# A minibinder against an Immunity protein 45 domain

The target was an Immunity protein 45 domain-containing protein from Hyphomicrobiales, possibly a single domain of the full protein. Its site comprised the C-terminal strand and a neighboring hydrophobic patch bordered by loops.

Target sequence: MVRLTETAAEALWVGDILRLPENYDLGPGSPPVDLIVYEPNDAECGLGLLVISGYKAGLIYALLPLPSLLKGTRALDLGWLKDNWDRWFCYEHGDDMRVIDINETLVFAWDKRTIEGKA

Starting binder, 93 residues: SKHGLSYKVIIFKSTYEKDGIIITVIIDIKNLKDKKGKKFSKILRLVNPKSEQEVRDGLEEVIDEIQEYFEIKGIKDFMLSILLKNTLEVINQ

Modelled complex:
Amino acid sequence: MVRLTETAAEALWVGDILRLPENYDLGPGSPPVDLIVYEPNDAECGLGLLVISGYKAGLIYALLPLPSLLKGTRALDLGWLKDNWDRWFCYEHGDDMRVIDINETLVFAWDKRTIEGKA
Amino acid sequence: SKHGLSYKVIIFKSTYEKDGIIITVIIDIKNLKDKKGKKFSKILRLVNPKSEQEVRDGLEEVIDEIQEYFEIKGIKDFMLSILLKNTLEVINQ
């Protein structure tokens, strides 16, 4: 588990996780909030982010735009993510919009309960 | 492969408050015979499922959608046995 701003990785892939430092209205649970990168299978979108912690687990956080894809792949370009962080990772607090602290955001791979096969 | 499909399924459980649980099943299906062809994606969300039958019903609905989307028959018993077993295991962790 490493800070998003310190990782050597170029991209996040399906199954990778963003751990957000705040519980910005994602339910009564305590921070952190975990988002998994998933494939929405929509040619008009990049990858999606799905909440996997708290009572909003299973709900879509965002469907990211096509420019978010690392060229030639279906992976989330971390350069794009950092450059566009303020647009996509903000929340209301009172009358103001605030930005989730990118410096306290962690990235890591999900390695549990995956079922694969052919039918 | 009998129907020419591949599947990838991620199942996870989250807990909240004293005893609330949410089960999330992320299902990705693609056509093996046309790698650039049809793909299917679905998220099944079960909030505090009360019974095995509730889990079964949710999974059956998704499998019915898969069969309709790919215009196929005969995957229900196979897919349900795999998905139900694994989903119940996650619930009971």

All structures and outcomes here were computed, and none was measured experimentally.

Initially, binder strand 1 paired with the target backbone between R113 and A119, strands 2 and 3 covered the patch around target L50, and helix 2 lay against target R113 and I115. Each variant was compared with the incumbent, the best design up to that point. Below, target residues are labeled as such; all others are the binder's.

## The sheet face and its borders

Variant 1 carried L5I, I26S and R45A, and its predicted affinity decreased sharply. I26 had rested on target L50, while R45 had hydrogen-bonded to the backbone of target Y55 and A57. Their smaller replacements only grazed the target, and the pose shifted. I5 kept its backbone bond, so the two truncations seemed the likelier cause.

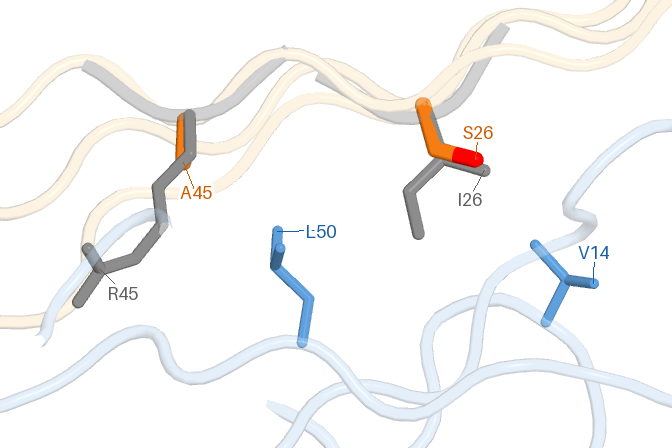
R45A and I26S near target V14 and L50, with the old binder laid onto the new pose (old side chains gray, new ones orange, target residues blue). Only one of the repeated predictions is pictured each time, with dashes for its possible hydrogen bonds; the discussion ignores those that don't recur across predictions.

In variant 2, F12I with E89Q seemed to hurt predicted binding badly. F12 had contacted target I52 and W110, and E89 on helix 2 had formed a salt bridge with target R113. No reliable pose emerged, so the effects of removing the ring and the charge could not be separated.

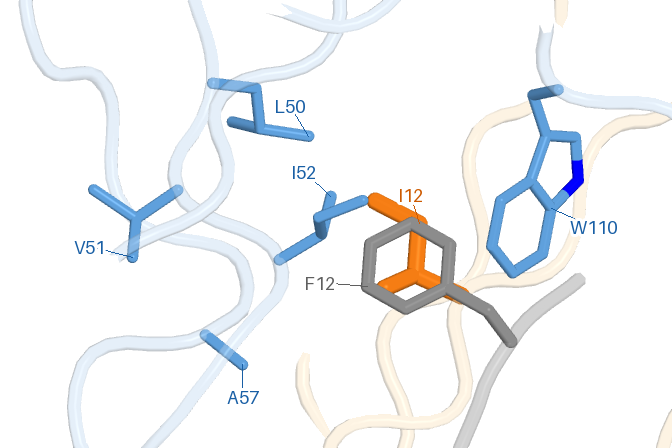
F12I overlaid on the earlier pose, near target L50, I52 and W110.

What V9L and S14N produced in variant 3 was essentially unaltered predicted binding. On strand 1, L9 kept the backbone bond to target I115 and added packing there. N14 traded serine's hydrogen bond to target G54 for contact with target A57. Some packing elsewhere disappeared, perhaps offsetting the gains, and the incumbent stayed.

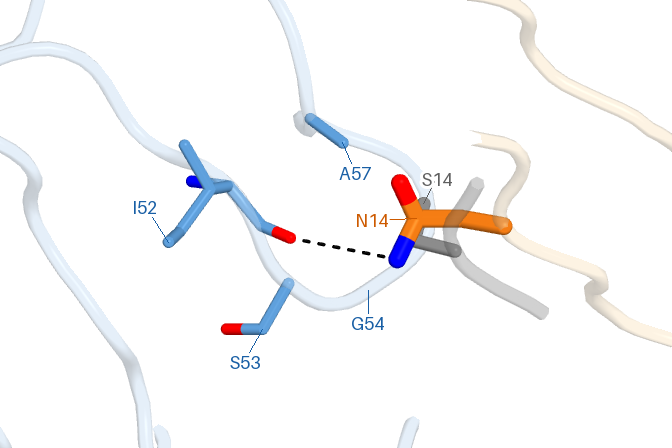
S14N beside target I52, S53, G54 and A57.

Variant 4, with V9I, E17H and R45Y, was flagged as far looser than the incumbent in the prediction. I9 kept the strand pairing, and loop position 17 had hardly engaged the target. Y45 lay against target V14 in a shifted pose, without arginine's hydrogen bonds. As in variant 1, this suggested that the target's loop backbone suited a long, flexible donor.

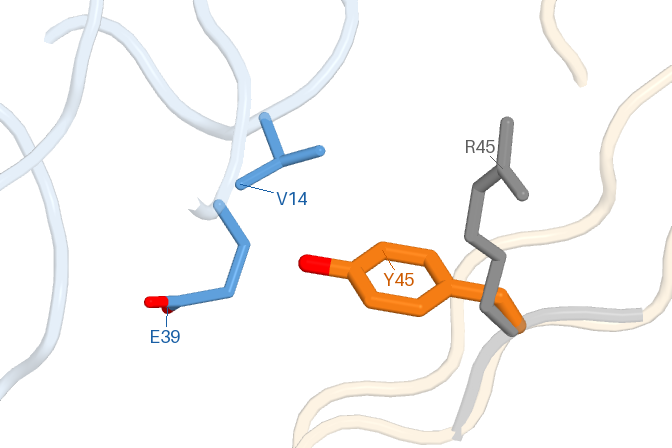
R45Y near target V14 and E39, with the old binder laid onto the new pose.

## Around the target's C-terminus and N41 loop

L32I with E68A, variant 5, was likely an improvement in modelled binding, and it became the incumbent. Loop residue 32 contacted target K118 before and after, and position 68 on helix 1 had no lasting target contact. I10 gained packing against target I36, possibly through a subtle adjustment of the sheet, but the mutated residues' own contacts did not explain the gain.

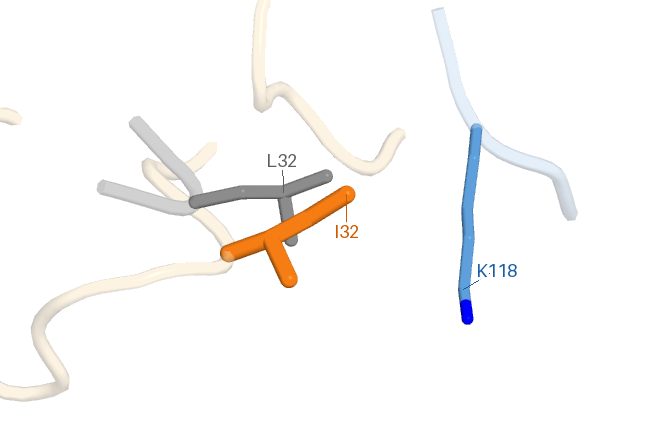
L32I next to target K118.

Variant 6 combined F12I, the reversion I32L and K39A, and its computed affinity fell steeply. In the incumbent, F12 had touched target I52, I32 had touched target K118, and the K39 backbone had bonded to target N41. The variant could not be placed with confidence, leaving the cause unresolved.

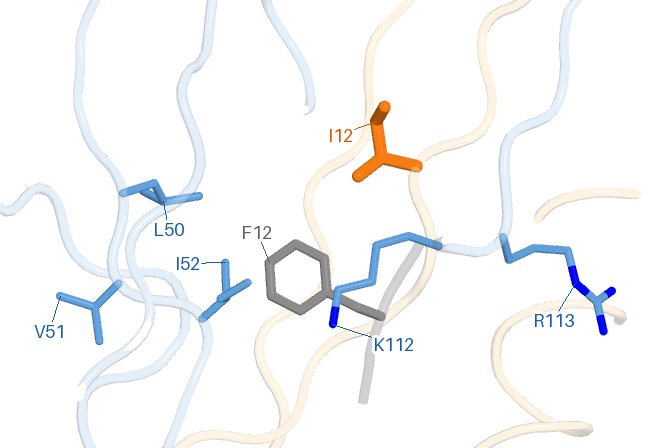
F12I superimposed on the earlier pose, near target L50, I52 and R113.

Together, H3W, V9Q, S41H and V90Q in variant 7 appeared to do serious harm to modelled binding. No dependable pose was found. V9 and V90 had packed against target I115 and R113, respectively, where polar glutamines may have been costly to bury. Larger rings could also have crowded position 3 against target A119, or position 41 against target E39.

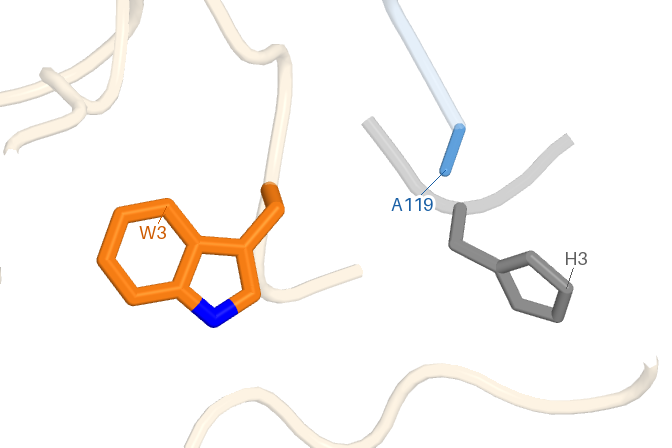
H3W beside target A119, with the variant laid onto the earlier pose.

What K39R, S41A and R45P gave in variant 8 was much weaker predicted binding. These strand 3 positions lost their hydrogen bonds: K39 to target N41, S41 to target E39, and R45 to target Y55 and A57. Alanine lacks serine's hydroxyl, and proline, having no backbone NH, may also have distorted the strand.

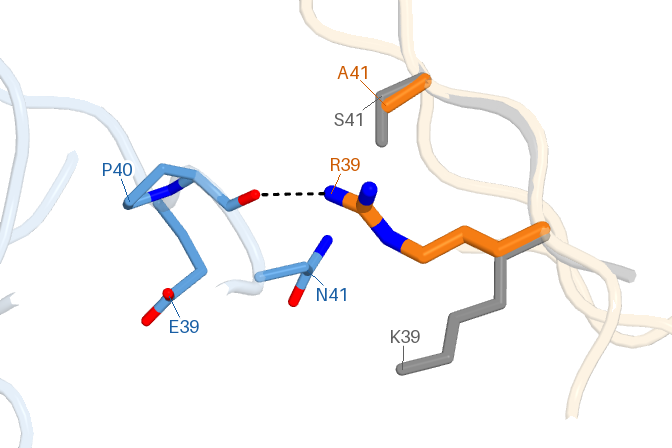
K39R and S41A near target E39, P40 and N41, with the old binder laid onto the new pose.

## The hydrophobic patch and its periphery

Variant 9, comprising Y16F, I43W and N86M, was likely a major setback for computed binding. Its pose was uncertain. I43 had fitted against target Y38 and L50, where tryptophan was plausibly too bulky. Methionine could not be expected to reproduce N86's hydrogen bond to target R113, and F16 removed a hydroxyl from the ring contacting target G54 and Y55.

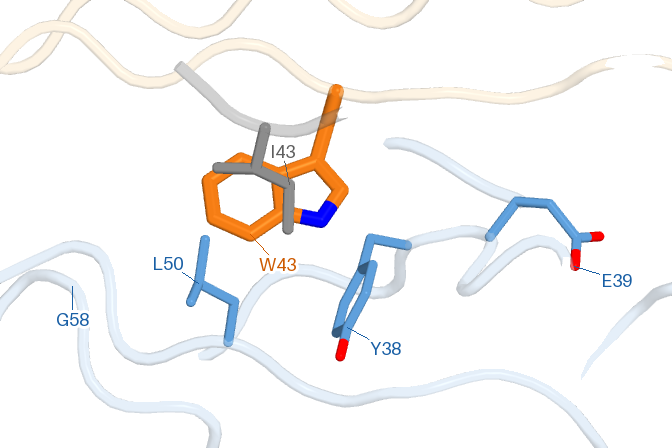
I43W among target Y38, E39, L50 and G58.

With I11A, I26V and N86G, variant 10's predicted affinity dropped greatly. Each mutation shortened an interface side chain: I11 had contacted target R113 and I115, as had N86, and I26 had covered target L50. No convincing pose remained. Lost packing was a reasonable explanation, and glycine may have loosened helix 2.

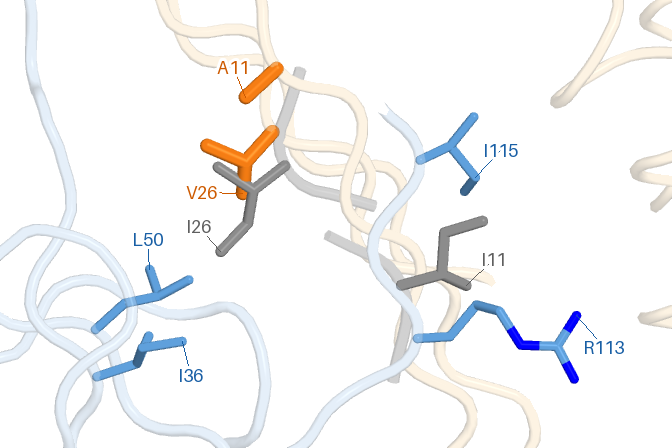
I11A and I26V overlaid on the earlier pose, with target I36, L50, R113 and I115.

I21E, D28L, L46M and M79L in variant 11 seemed to hurt predicted binding severely. Only D28 had reached the target, brushing its V14 and E39, and L28 made no persistent contact. Elsewhere, V9 and I10 lost packing against target I115 and I36, although other contacts formed. An indirect effect on the binder's fold was possible, but the contacts gave no clear answer.

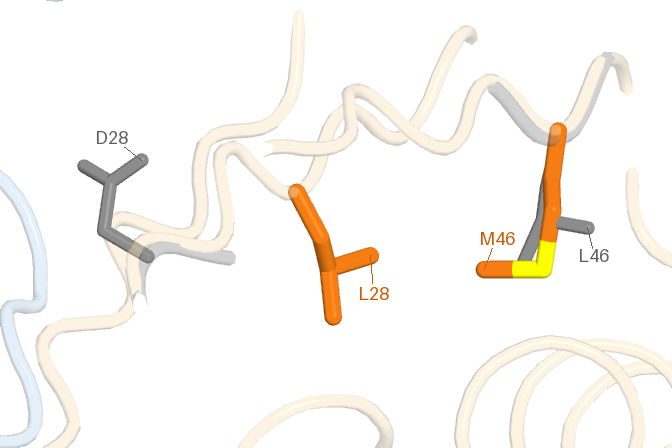
D28L and L46M, with the old binder laid onto the new pose and no target residue close enough to draw.

## The paired strand and its neighbors

What S6T, Y7F and K39A produced in variant 12 was tighter predicted binding, and all three were carried forward. T6, with a β-branched side chain suited to strands, packed against target K118. F7 kept the backbone bond to target G117 but no longer reached target I115 or A119. A39 exchanged a backbone bond to target N41 for packing, and I26 gained contact with target Y38. I11 lost its backbone bond to target R113. No single mutation could be credited.

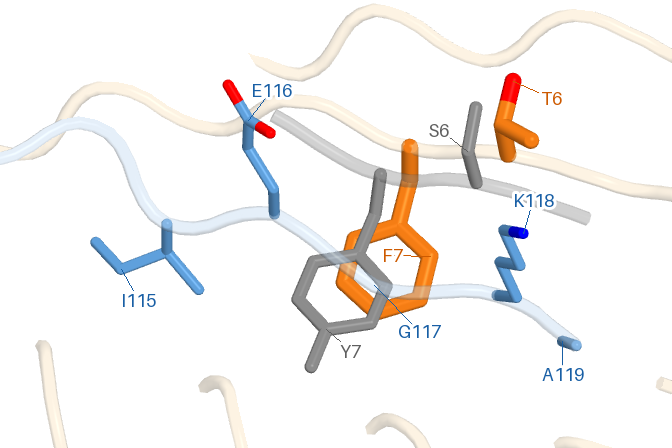
Y7F and S6T along target I115 through A119.

Variant 13, F12I with the reversion A39K, was flagged by the prediction as probably much looser than the incumbent. I12 kept contact with target W110 but exchanged target L50 and I52 for I36. K39 still touched target N41. The pose shifted, and Y16 and I22 came off target Y55, suggesting poorer seating on that loop.

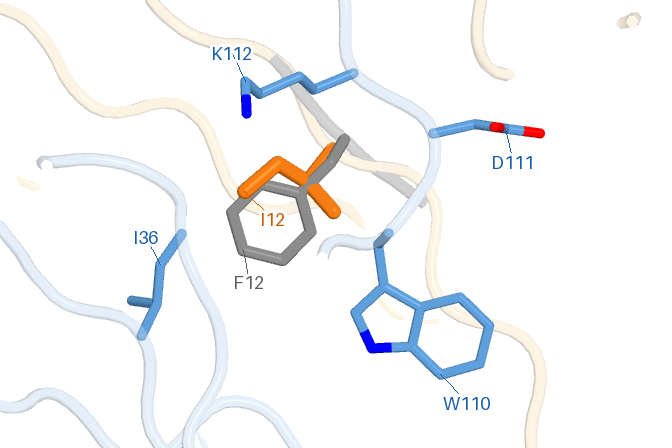
F12I near target I36, W110 and K112, with the old binder laid onto the new pose.

F12I, D28L and K30F, variant 14, were likely a wash for modelled binding and were not kept. Here I12 retained target I52 and W110. On strand 2, L28 gave up aspartate's hydrogen bond to target N41, and F30 made no lasting contact. Evidently neither the ring at 12 nor that bond was indispensable in this combination.

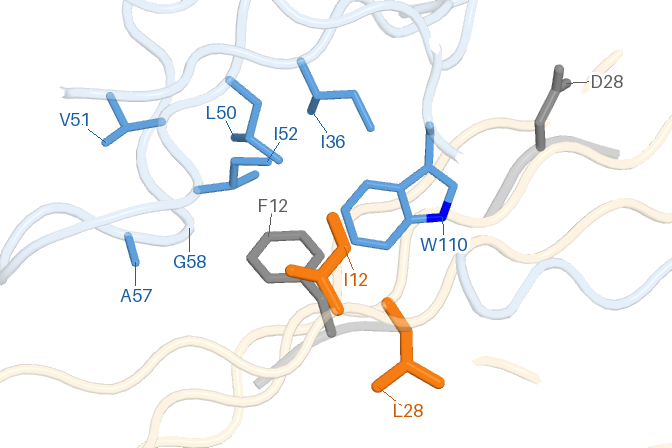
F12I and D28L, shown with target I36, L50, I52 and W110.

Variant 15 introduced L5H and I10L, and its expected affinity decreased substantially. H5 preserved the backbone bond to target A119 but lost leucine's packing there. L10 contacted target T114 instead of target I36 and W110. Isoleucine's branching may have suited that hydrophobic surface better, though either mutation could have been responsible.

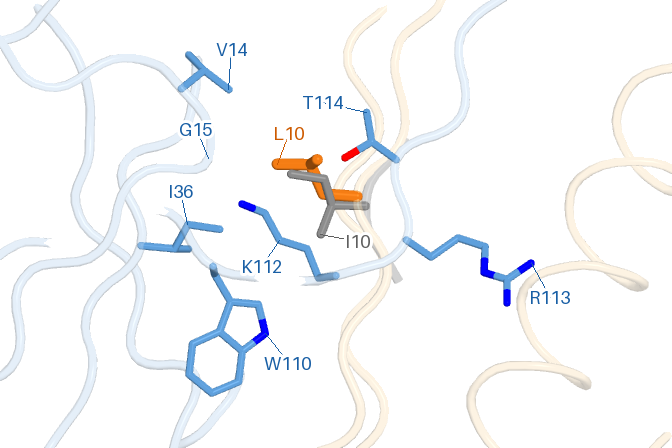
I10L near target I36, W110 and T114.

In variant 16, G4A, I29S, F40H and I75V appeared to weaken predicted binding considerably. A4 stayed bonded to target A119, and V75 packed against that residue. However, H40 lost the backbone bond to target N41, and S29 lost a marginal contact there. Making two hydrophobic strand residues polar may also have destabilized the binder's sheet.

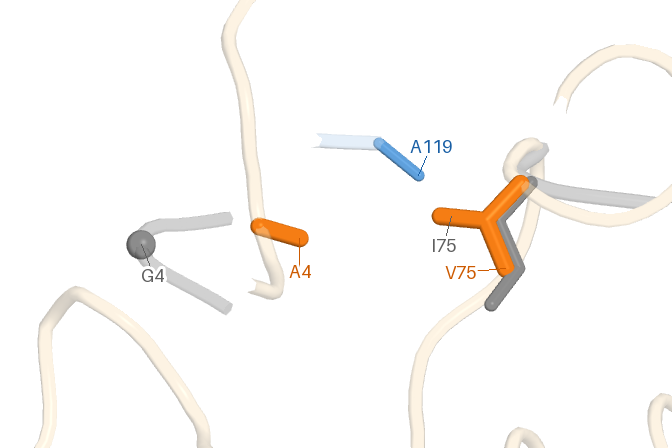
G4A and I75V around target A119.

What T6S, F7Y, F12I and K18H yielded in variant 17 was tighter computed binding, and it replaced the incumbent. The restored S6 only brushed the target, while Y7 again stretched from target I115 to A119. I12 contacted target I36, I52 and W110 together, and I11 recovered its backbone bond to target R113. Loop residue 18 had no stable contact before or after. Given its mixed history, F12I seemed to depend on the accompanying mutations.

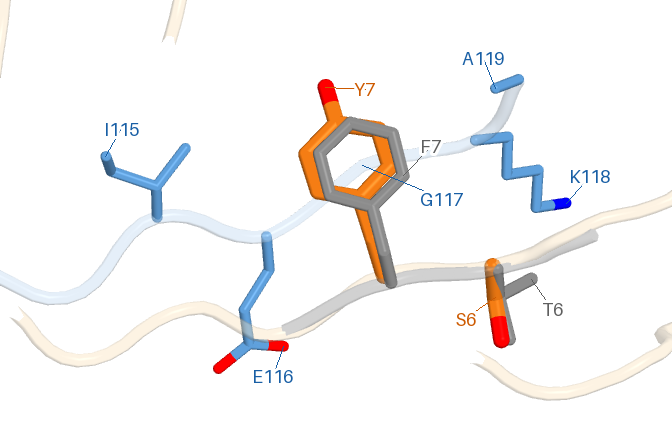
F7Y and T6S along target I115 through A119.

## The complete interface

Variant 17 was the best design overall and was predicted to bind far better than the start. It retained F12I, K18H, L32I, K39A and E68A. It differed from the poorly performing variant 6 only at positions 18 and 32, a sensitivity that direct contacts did not explain.

Final binder: SKHGLSYKVIIIKSTYEHDGIIITVIIDIKNIKDKKGKAFSKILRLVNPKSEQEVRDGLEEVIDEIQAYFEIKGIKDFMLSILLKNTLEVINQ

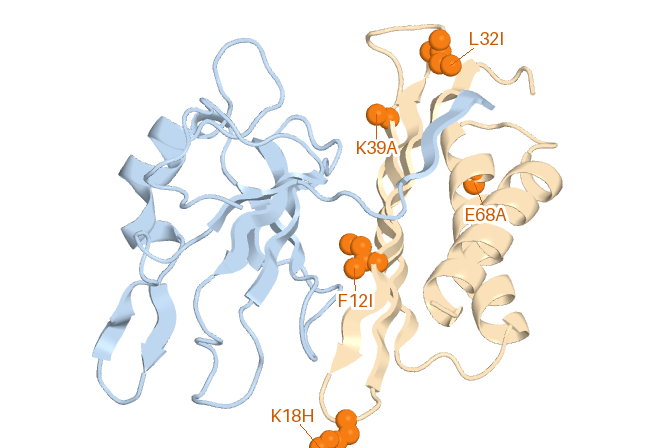
The final complex, with the target pale blue, the binder pale orange and side chains that differ from the start as orange spheres.

The predictions favored a binder that paired its first strand with the target's C-terminal backbone, through positions 3 to 5, 7, 9 and 11. The better designs had an aromatic ring at 7, β-branched hydrophobic residues at 9 to 11, and isoleucine at 32 beside target K118. Position 12 accepted phenylalanine or, in some backgrounds, isoleucine, which fared acceptably when it still reached target I52 and W110.

Across the sheet, the favored arrangement placed isoleucines at 26 and 43 over target Y38 and L50, with Y16 and I22 on target Y55 and a small residue at 39. Polar groups lined the rim: R45 bonded to the backbone of target Y55 and A57, S41 to that of target E39, and N86 and E89 engaged target R113.

Because mutations always came in groups, the cautions remained inferences. The predictions disfavored combinations that replaced R45, shrank I11 or I26, put bulky rings at 41 or 43, or made hydrophobic strand positions such as 5, 9, 29 and 40 polar.